This design story starts with a minibinder of 92 residues, modelled against an iron-sulfur cluster biosynthesis family protein from Lactobacillaceae. Structure-based computation supplied every pose and every binding effect described here; nothing was measured in a laboratory.

Target sequence: MDIKITFDSEAAEILKNKKAANEAILLDLDDGVGMFSKVGQCSLDTSFRILLVEKDIDFKSDYSVEIDSNIDPIYIKASSDYIFTENITFRVRPNSQTLQMSSSAGLIDGTVNVEHIKKEEV

Starting binder sequence: SYRKRIFRFLKKYGQDLHPEKLWEFLKRLVHVKIDSYFKREGVDKKTIELIKKYLLPDSEEDYDEELPKNISPRDIRIAEQIFFSAMRRMVQ

This is the structural model for those sequences.
Amino acid sequence: MDIKITFDSEAAEILKNKKAANEAILLDLDDGVGMFSKVGQCSLDTSFRILLVEKDIDFKSDYSVEIDSNIDPIYIKASSDYIFTENITFRVRPNSQTLQMSSSAGLIDGTVNVEHIKKEEV
Amino acid sequence: SYRKRIFRFLKKYGQDLHPEKLWEFLKRLVHVKIDSYFKREGVDKKTIELIKKYLLPDSEEDYDEELPKNISPRDIRIAEQIFFSAMRRMVQ
Repeated sequence: MDIKITFDSEAAEILKNKKAANEAILLDLDDGVGMFSKVGQCSLDTSFRILLVEKDIDFKSDYSVEIDSNIDPIYIKASSDYIFTENITFRVRPNSQTLQMSSSAGLIDGTVNVEHIKKEEV
Repeated sequence: SYRKRIFRFLKKYGQDLHPEKLWEFLKRLVHVKIDSYFKREGVDKKTIELIKKYLLPDSEEDYDEELPKNISPRDIRIAEQIFFSAMRRMVQ
């Protein structure tokens, strides 16, 4: 069964304003694995992030699963695929720039930040 | 049991329509996080599965209330922190 991610109009507008044309969208659960993992104490935090990553970075080596959406394709790690069994909806958390993530089961993460991943220079 | 406490918590504080569906999502989320954290820490796969079963049993009938011998109290506290971090984000 194909899972789809839907951003409501307000959430889509936030991403449109933050995302550059040369960036891809990743949905990240920081599980300590992969090229964008945080290390140390932050690795105990169980939270989702939206990552905006330049397309010339080879993120698909880790974020190899593509999910359909109403904006751009969303990429996740293969390890995260097991988690999602129903469609996902994002809305804007009131009075903030953060998103809320829900399914038909209810609210699954009330605070999802949007972060840019910067390409380091040599 | 954690299952009873969690259903009571989700029913009382959650803005959900389906407490059992949220519980099943929570289990999958925490399983992934626990697998990754303890694998990175060098804990063997058998011990990781015991941690998950102790913390998040598949049914109410699987009440393994006794702490498995080879699981340290520190590792259980870490797994609980992972679990409660996930649960708190479901209530807004």

The starting binder lays two of its helices, the second and the fourth, across the target. In helix 2, F25 sits among the target's F48, I83, F84 and I108, with L22, L29 and V32 adding further greasy contacts. Polar residues work around them: K21 pairs with the target's E86, R28 reaches Y82, I83 and T85, and K33 bonds to the backbone of D30, S43 and D45. In helix 4, Q81 and I82 rest on L44, S85 bonds to D45 and T46, and R89 forms a salt bridge with D109.

Each candidate below carries one or more substitutions and is compared with the template, meaning the best design so far. A candidate predicted to be better becomes the next template; otherwise the template stays as it was.

### H18N, R28I and Q81F

The first candidate combined H18N, in the loop before helix 2, with R28I in helix 2 and Q81F in helix 4. In this triple variant, the binder's hold on the target was predicted to be much weaker, and the template stayed unchanged.

R28 had touched the target's Y82, I83 and T85, with hydrogen bonds to T85 and to the backbone of I83. I28 kept only the contact with I83. F81 still rested on L44, as Q81 had, and N18 stayed at the margin near S104 and A105. Losing R28's polar contacts probably hurt, since isoleucine cannot form side-chain hydrogen bonds, but three changes came together and their shares can't be separated.

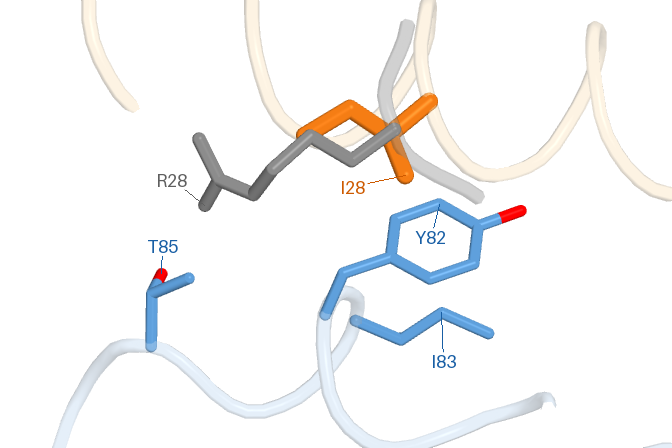
Close-up of R28I with the target's Y82, I83 and T85; the old side chain is gray, the new one orange and the target's residues blue. Dashes in these pictures mark polar contacts in a single prediction; the description keeps to bonds found in a majority of the models.

### H18N alone

Next, H18N was made by itself. When introduced into this binder, it was predicted to have essentially no effect on binding to the target, so the template was kept.

H18 had only grazed the target's S104 and A105. With N18, the loop's backbone hydrogen-bonded to the backbone of A105, and the binder's K21 gained a bond to S104. Against that, R28 lost its bond to the backbone of I83, and R89 lost its contact with T111. These small gains and losses may have offset one another.

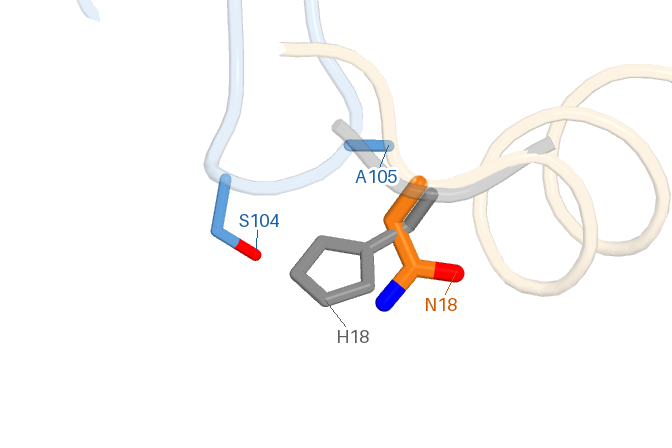
Close-up of H18N with the target's S104 and A105.

### R28Q

This candidate changed only R28, in the middle of helix 2, to glutamine. The binder with R28Q was predicted to underperform the template, which was therefore retained.

R28 had packed against the target's Y82, I83 and T85 and hydrogen-bonded to two of them. Q28 merely brushed Y82 and I83, and both hydrogen bonds were gone. Glutamine is polar, but it is shorter than arginine and carries no charge. The likely reading is that this spot needs arginine's reach as well as its polarity.

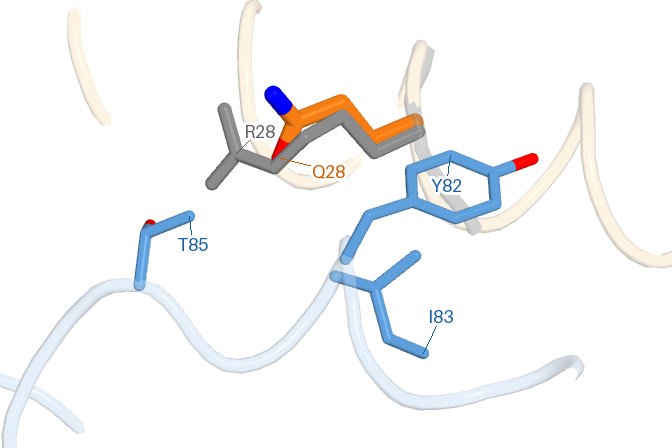
Close-up of R28Q with the target's Y82, I83 and T85.

### L17S

L17, in the loop leading into helix 2, was replaced by serine. Entry for the L17S variant of this binder: the predicted verdict was an improved binder, and L17S was carried forward in the new template.

Neither side chain did much at the interface, as both L17 and S17 only skimmed the target's A105. The one new contact was a hydrogen bond from the binder's K21 to S104. That same bond had appeared with H18N without any predicted benefit, so it is a weak explanation. The contacts leave this gain largely unexplained.

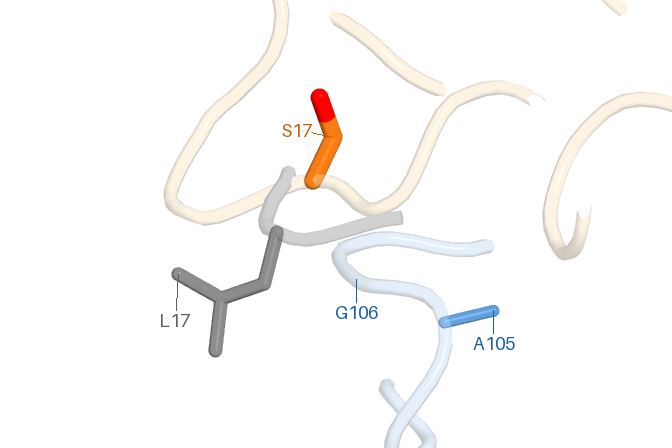
Close-up of L17S with the target's A105 and G106.

### H18N on the L17S template

H18N was then tried again, now beside S17. In this variant, the binder's hold on the target was predicted to be about the same, and H18 stayed in the template.

In the new template, H18 already had a backbone-to-backbone hydrogen bond with the target's A105 and packed against it. N18 kept the bond but lost the packing. Nearby, the binder's Q15 picked up contacts with L107, while V32 let go of the target's L29. Because the bond to A105 runs through the backbone, it probably depends little on which of these two side chains is present.

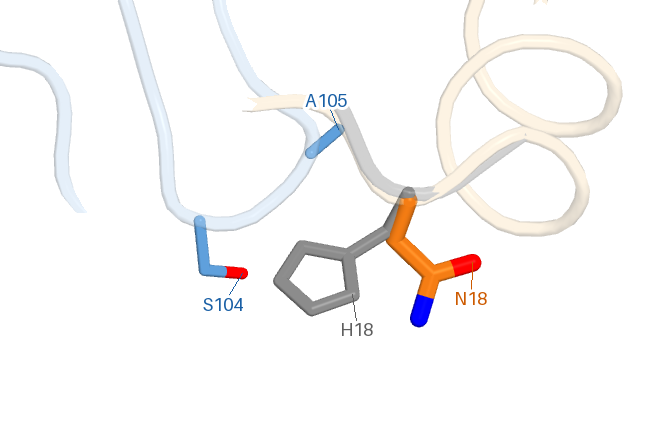
Close-up of H18N with the target's S104 and A105.

### R89Q

R89, near the end of helix 4, became glutamine. When introduced into this binder, R89Q was predicted to leave binding roughly unchanged, so the template did not move.

R89 had formed a salt bridge with the target's D109, bonded to the backbone of T111, and touched S47 and T111. Q89 gave up the salt bridge but hydrogen-bonded to T46 and to the backbone of S47 and I108. The backbone bond to G110 survived. Glutamine's uncharged but polar side chain seems to have replaced one set of polar contacts with another.

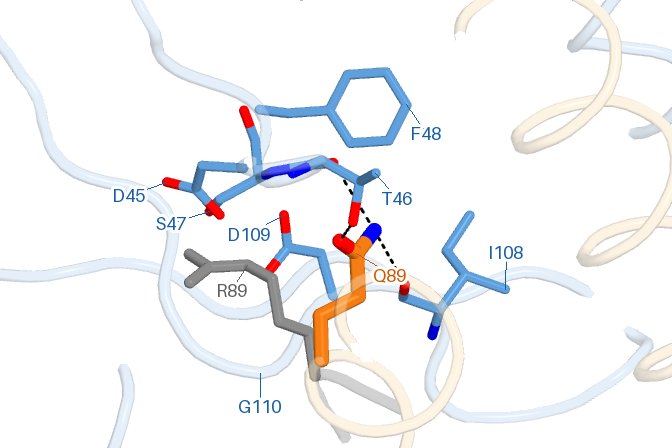
Close-up of R89Q with the target's D45, T46, S47, F48, I108, D109 and G110.

### H18Q, L22F and R28P

This candidate joined H18Q in the loop with L22F and R28P in helix 2. The binder with all three was predicted to underperform the template by a wide margin, and none was kept.

Before the change, H18 and L22 lay against the target's A105, L22 also met G106, and R28 held Y82, I83 and T85. Afterward, the model could not settle on a reliable placement for the binder, so no new contacts can be read. Proline fits poorly inside a helix and lacks arginine's charge, which makes R28P a plausible contributor, though the trio can't be untangled.

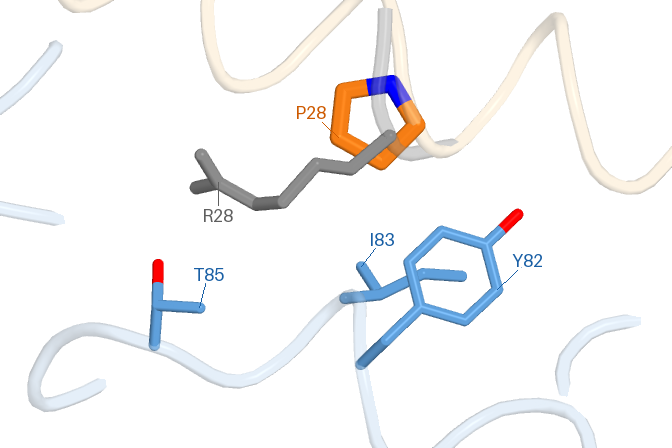
Close-up of R28P with the target's Y82, I83 and T85.

### V32A, S85Q and R89N

Here V32A in helix 2 was combined with S85Q and R89N in helix 4. Entry for this triple variant: the predicted verdict was an impaired binder, and the template remained in place.

V32 had packed against the target's L29, Y82 and I83, which A32 barely reached. S85 had bonded to D45 and to the backbone of T46; Q85 kept only faint contact with L44 and T46. N89 lost the salt bridge to D109 but still touched it, and bonded to T46 and S47. Alanine's smaller side chain probably left the greasy patch less well covered, although the blame can't be assigned to one substitution.

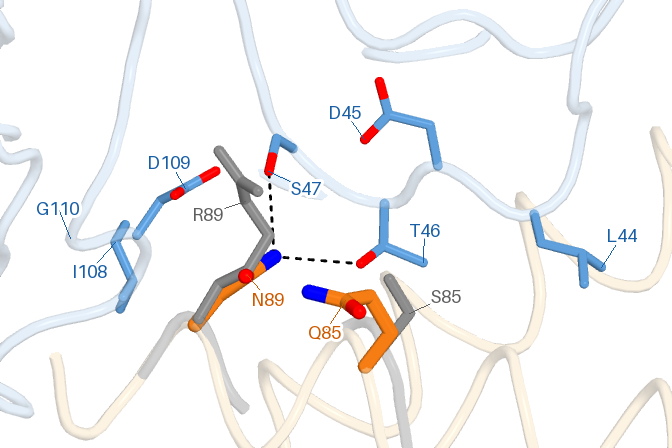
Close-up of R89N and S85Q with the target's L44, D45, T46, S47, I108, D109 and G110.

### K21V, L22M and V32N

Three helix 2 residues changed together: K21V, L22M and V32N. In this variant, the binder's hold on the target was predicted to be weaker, and the template was left alone.

K21 had formed a salt bridge with the target's E86 and a hydrogen bond to S104. V21 kept only the packing against A105. M22 preserved L22's contacts with A105 and G106. N32 hydrogen-bonded to Y82 but lost contact with L29 and I83. Uncharged valine cannot pair with E86, which probably contributed to the loss, but the three effects were not isolated.

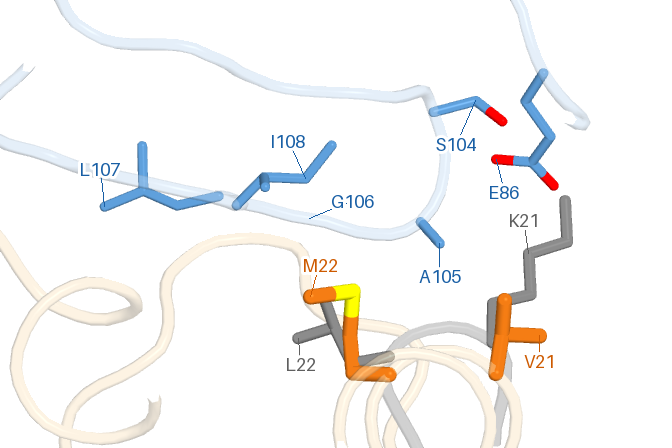
Close-up of L22M and K21V with the target's E86, S104, A105, G106, L107 and I108.

### R28D, L29V and Q81A

This candidate paired R28D and L29V in helix 2 with Q81A in helix 4. When introduced into this binder, the set was predicted to impair binding to the target, so it was dropped.

D28 still touched the target's Y82 and I83, but R28's side-chain hydrogen bonds and its contact with T85 disappeared. V29 kept L29 and F48 and gained I83, while losing T46. A81 scarcely met L44, where Q81 had packed. Aspartate is shorter than arginine and oppositely charged, so it likely could not do the same job, but its two companions may also have contributed.

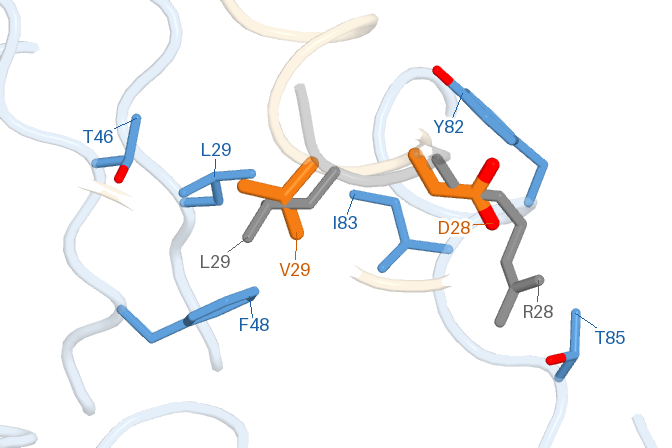
Close-up of L29V and R28D with the target's L29, T46, F48, Y82, I83 and T85.

### H18L, K21W and Q92V

The next candidate carried H18L in the loop, K21W in helix 2 and Q92V at the binder's last residue. The binder with these substitutions was predicted to underperform the template, which stayed as it was.

L18 lost its hold on the target's A105. W21 packed broadly against E86, S103, A105 and I108 and bonded to T85, but K21's salt bridge with E86 and its bond to S104 were gone. V92 lost a backbone bond to R93. Tryptophan's larger surface evidently didn't rescue the set, perhaps because it has no charge to offer E86.

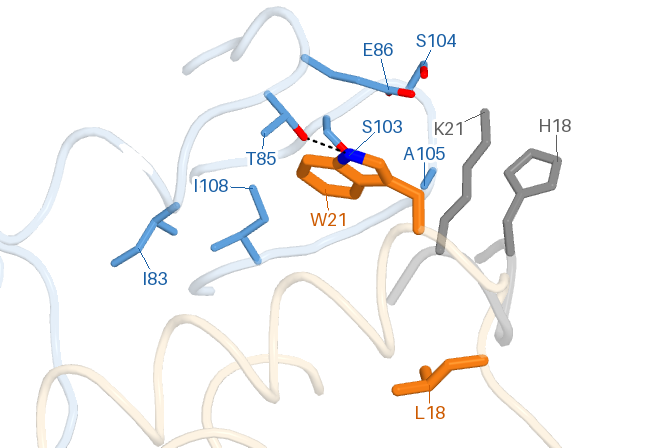
Close-up of K21W and H18L with the target's I83, T85, E86, S103, S104, A105 and I108.

### I6L, H18N and I82M

This candidate combined I6L in helix 1, H18N in the loop and I82M in helix 4. Entry for this variant: an improved binder was the predicted verdict, and all three substitutions joined L17S in the new template.

Position 6 had no steady contact with the target before or after. N18 kept the backbone bond and the packing at A105. M82 kept I82's packing on L44 and its backbone bond to T46. The only new contact was from the binder's Q92 to Q100. H18N alone had been neutral, but no trial separated the other two, and the contacts barely explain the gain.

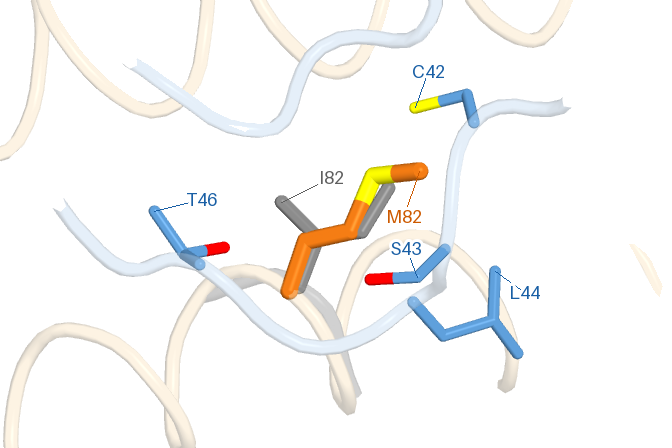
Close-up of I82M with the target's C42, S43, L44 and T46.

### H31K

H31, in helix 2, was changed to lysine. In the H31K variant, the binder's hold on the target was predicted to be about the same, and H31 was retained.

Both side chains only grazed the target's Y82. Some contacts elsewhere thinned out: K33 left T46, S36 lost its bond to the backbone of D31, and M82 drew away from L44. None of this produced a clear predicted penalty. A residue with so little contact probably has little influence on binding.

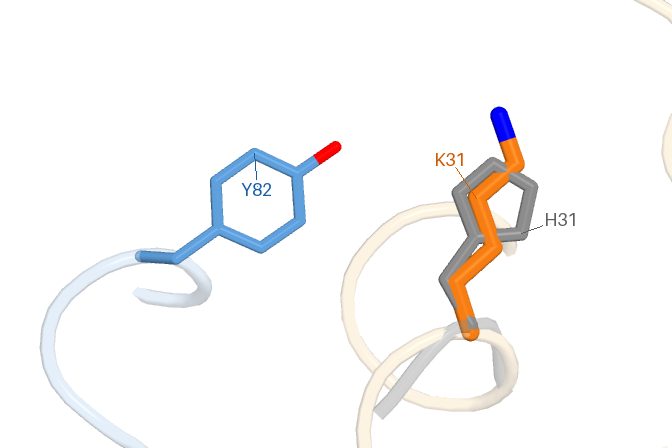
Close-up of H31K with the target's Y82.

### L22F, F25W and K33E

Three helix 2 substitutions came together: L22F, F25W and K33E. When introduced into this binder, they were predicted to impair binding to the target severely, and the template was unchanged.

L22 had packed on the target's A105, and F25 had filled the space among F48, I83, F84 and I108. K33 had bonded to the backbone of D30, S43 and D45 while lying against D31. With the changes, the model gave no trustworthy placement, so the new contacts are unknown. Glutamate's negative charge near those aspartates is a likely source of trouble, but the bulkier aromatics can't be cleared.

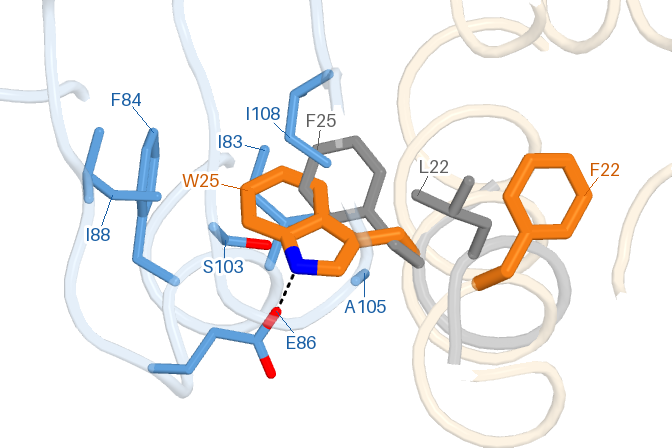
Close-up of F25W and L22F with the target's I83, F84, E86, I88, S103, A105 and I108.

### I76V

I76, in helix 4, was trimmed to valine. The binder with I76V was predicted to match the template closely, so the template was kept.

Neither residue had a steady contact with the target. Isoleucine and valine are both greasy and differ little in size, so a near-neutral result is unsurprising.

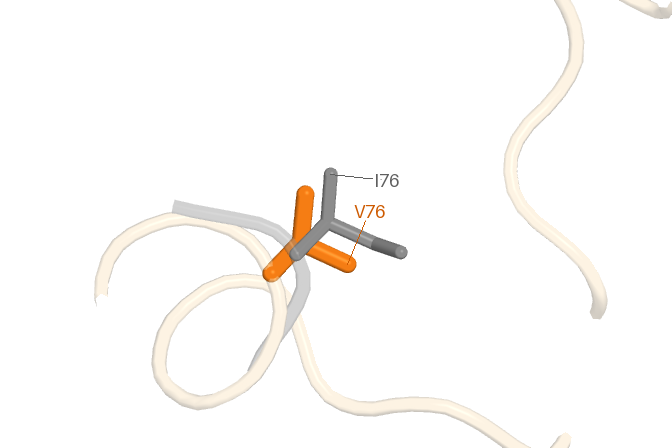
Close-up of I76V, with no target residue close enough to be drawn.

### K45E

K45, in helix 3, was switched to glutamate. Entry for the K45E variant of this binder: the predicted verdict was an equivalent binder, and K45 stayed.

The substitution reversed the side chain's charge, but neither version had a steady contact with the target. That distance probably explains why even a charge reversal mattered so little.

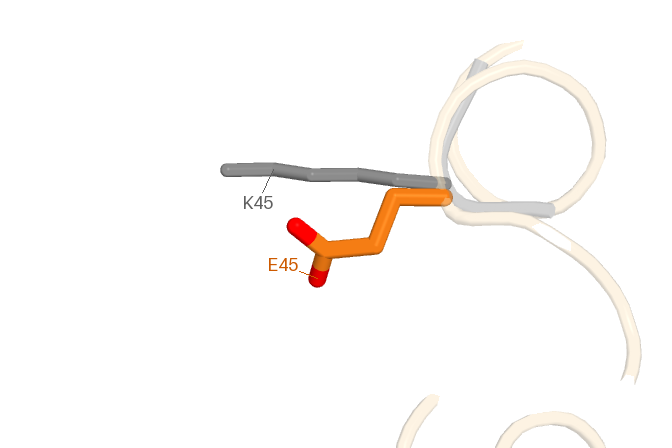
Close-up of K45E, with no target residue close enough to be drawn.

### R89K

Finally, R89 in helix 4 was replaced by lysine. In the R89K variant, the binder's hold on the target was predicted to be roughly unchanged, and R89 was kept.

K89 exchanged the salt bridge with the target's D109 for one with D45, while still packing on S47 and D109. It kept the backbone bond to G110 but lost R89's contacts with T111. Lysine's positive charge probably let it find another acidic partner here.

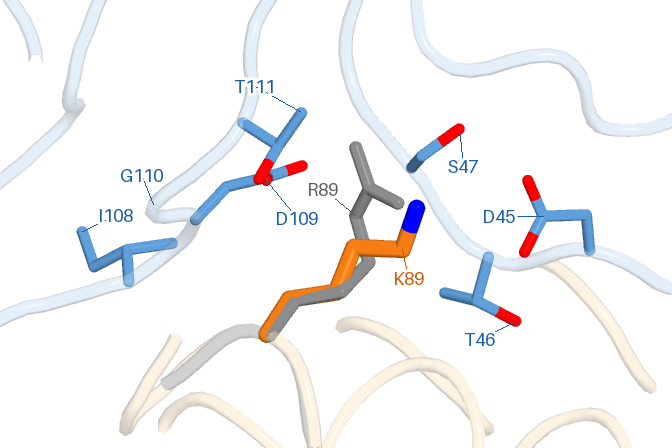
Close-up of R89K with the target's D45, T46, S47, I108, D109, G110 and T111.

### The final design

The best design was the template carrying I6L, L17S, H18N and I82M. It was predicted to bind far better than the starting binder.

Final binder sequence: SYRKRLFRFLKKYGQDSNPEKLWEFLKRLVHVKIDSYFKREGVDKKTIELIKKYLLPDSEEDYDEELPKNISPRDIRIAEQMFFSAMRRMVQ

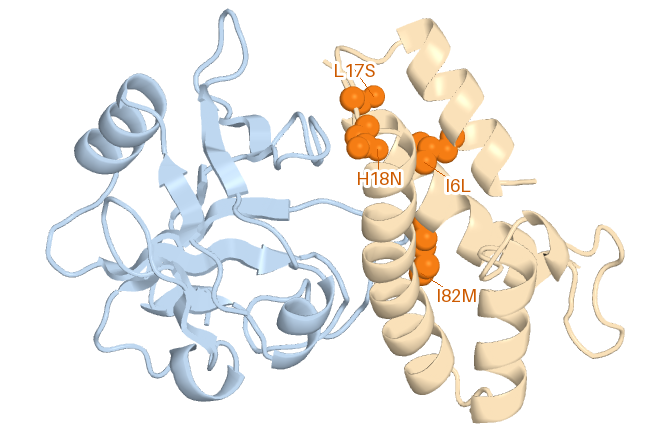
The whole final complex, with the target in pale blue, the binder in pale orange and the side chains that differ from the start as orange spheres.

### What this target wants from a binder

The predictions favor a greasy strip along helix 2 with polar anchors around it. F25, L22, L29 and V32 cover the target's hydrophobic patches. Sets that altered them were all predicted to be worse, though never with one of these residues changed alone, so the case for each is suggestive.

R28 has the clearest support. Glutamine alone weakened predicted binding, and isoleucine, aspartate and proline all appeared in losing sets. A long, positively charged side chain that can hydrogen-bond near Y82, I83 and T85 looks best. Lysine at 21, facing E86, and at 33, beside D31 and D45, also makes sense by charge, but their replacements were tested only in groups.

Position 89 is more forgiving: arginine, lysine and glutamine were predicted to be nearly equal, while asparagine appeared only in a losing set. A fairly long polar side chain seems sufficient. At position 18, asparagine was about as good as histidine.

Serine at 17 earned its place alone. Methionine at 82 and leucine at 6 are favored only as part of a winning set. Positions 31, 45 and 76, with little or no contact, tolerated the changes tried.

The things to avoid are losing R28's polar reach, placing a negative charge at 33, and assuming that a larger aromatic will improve a surface that is already well packed. The last two cautions rest on combined substitutions and remain tentative.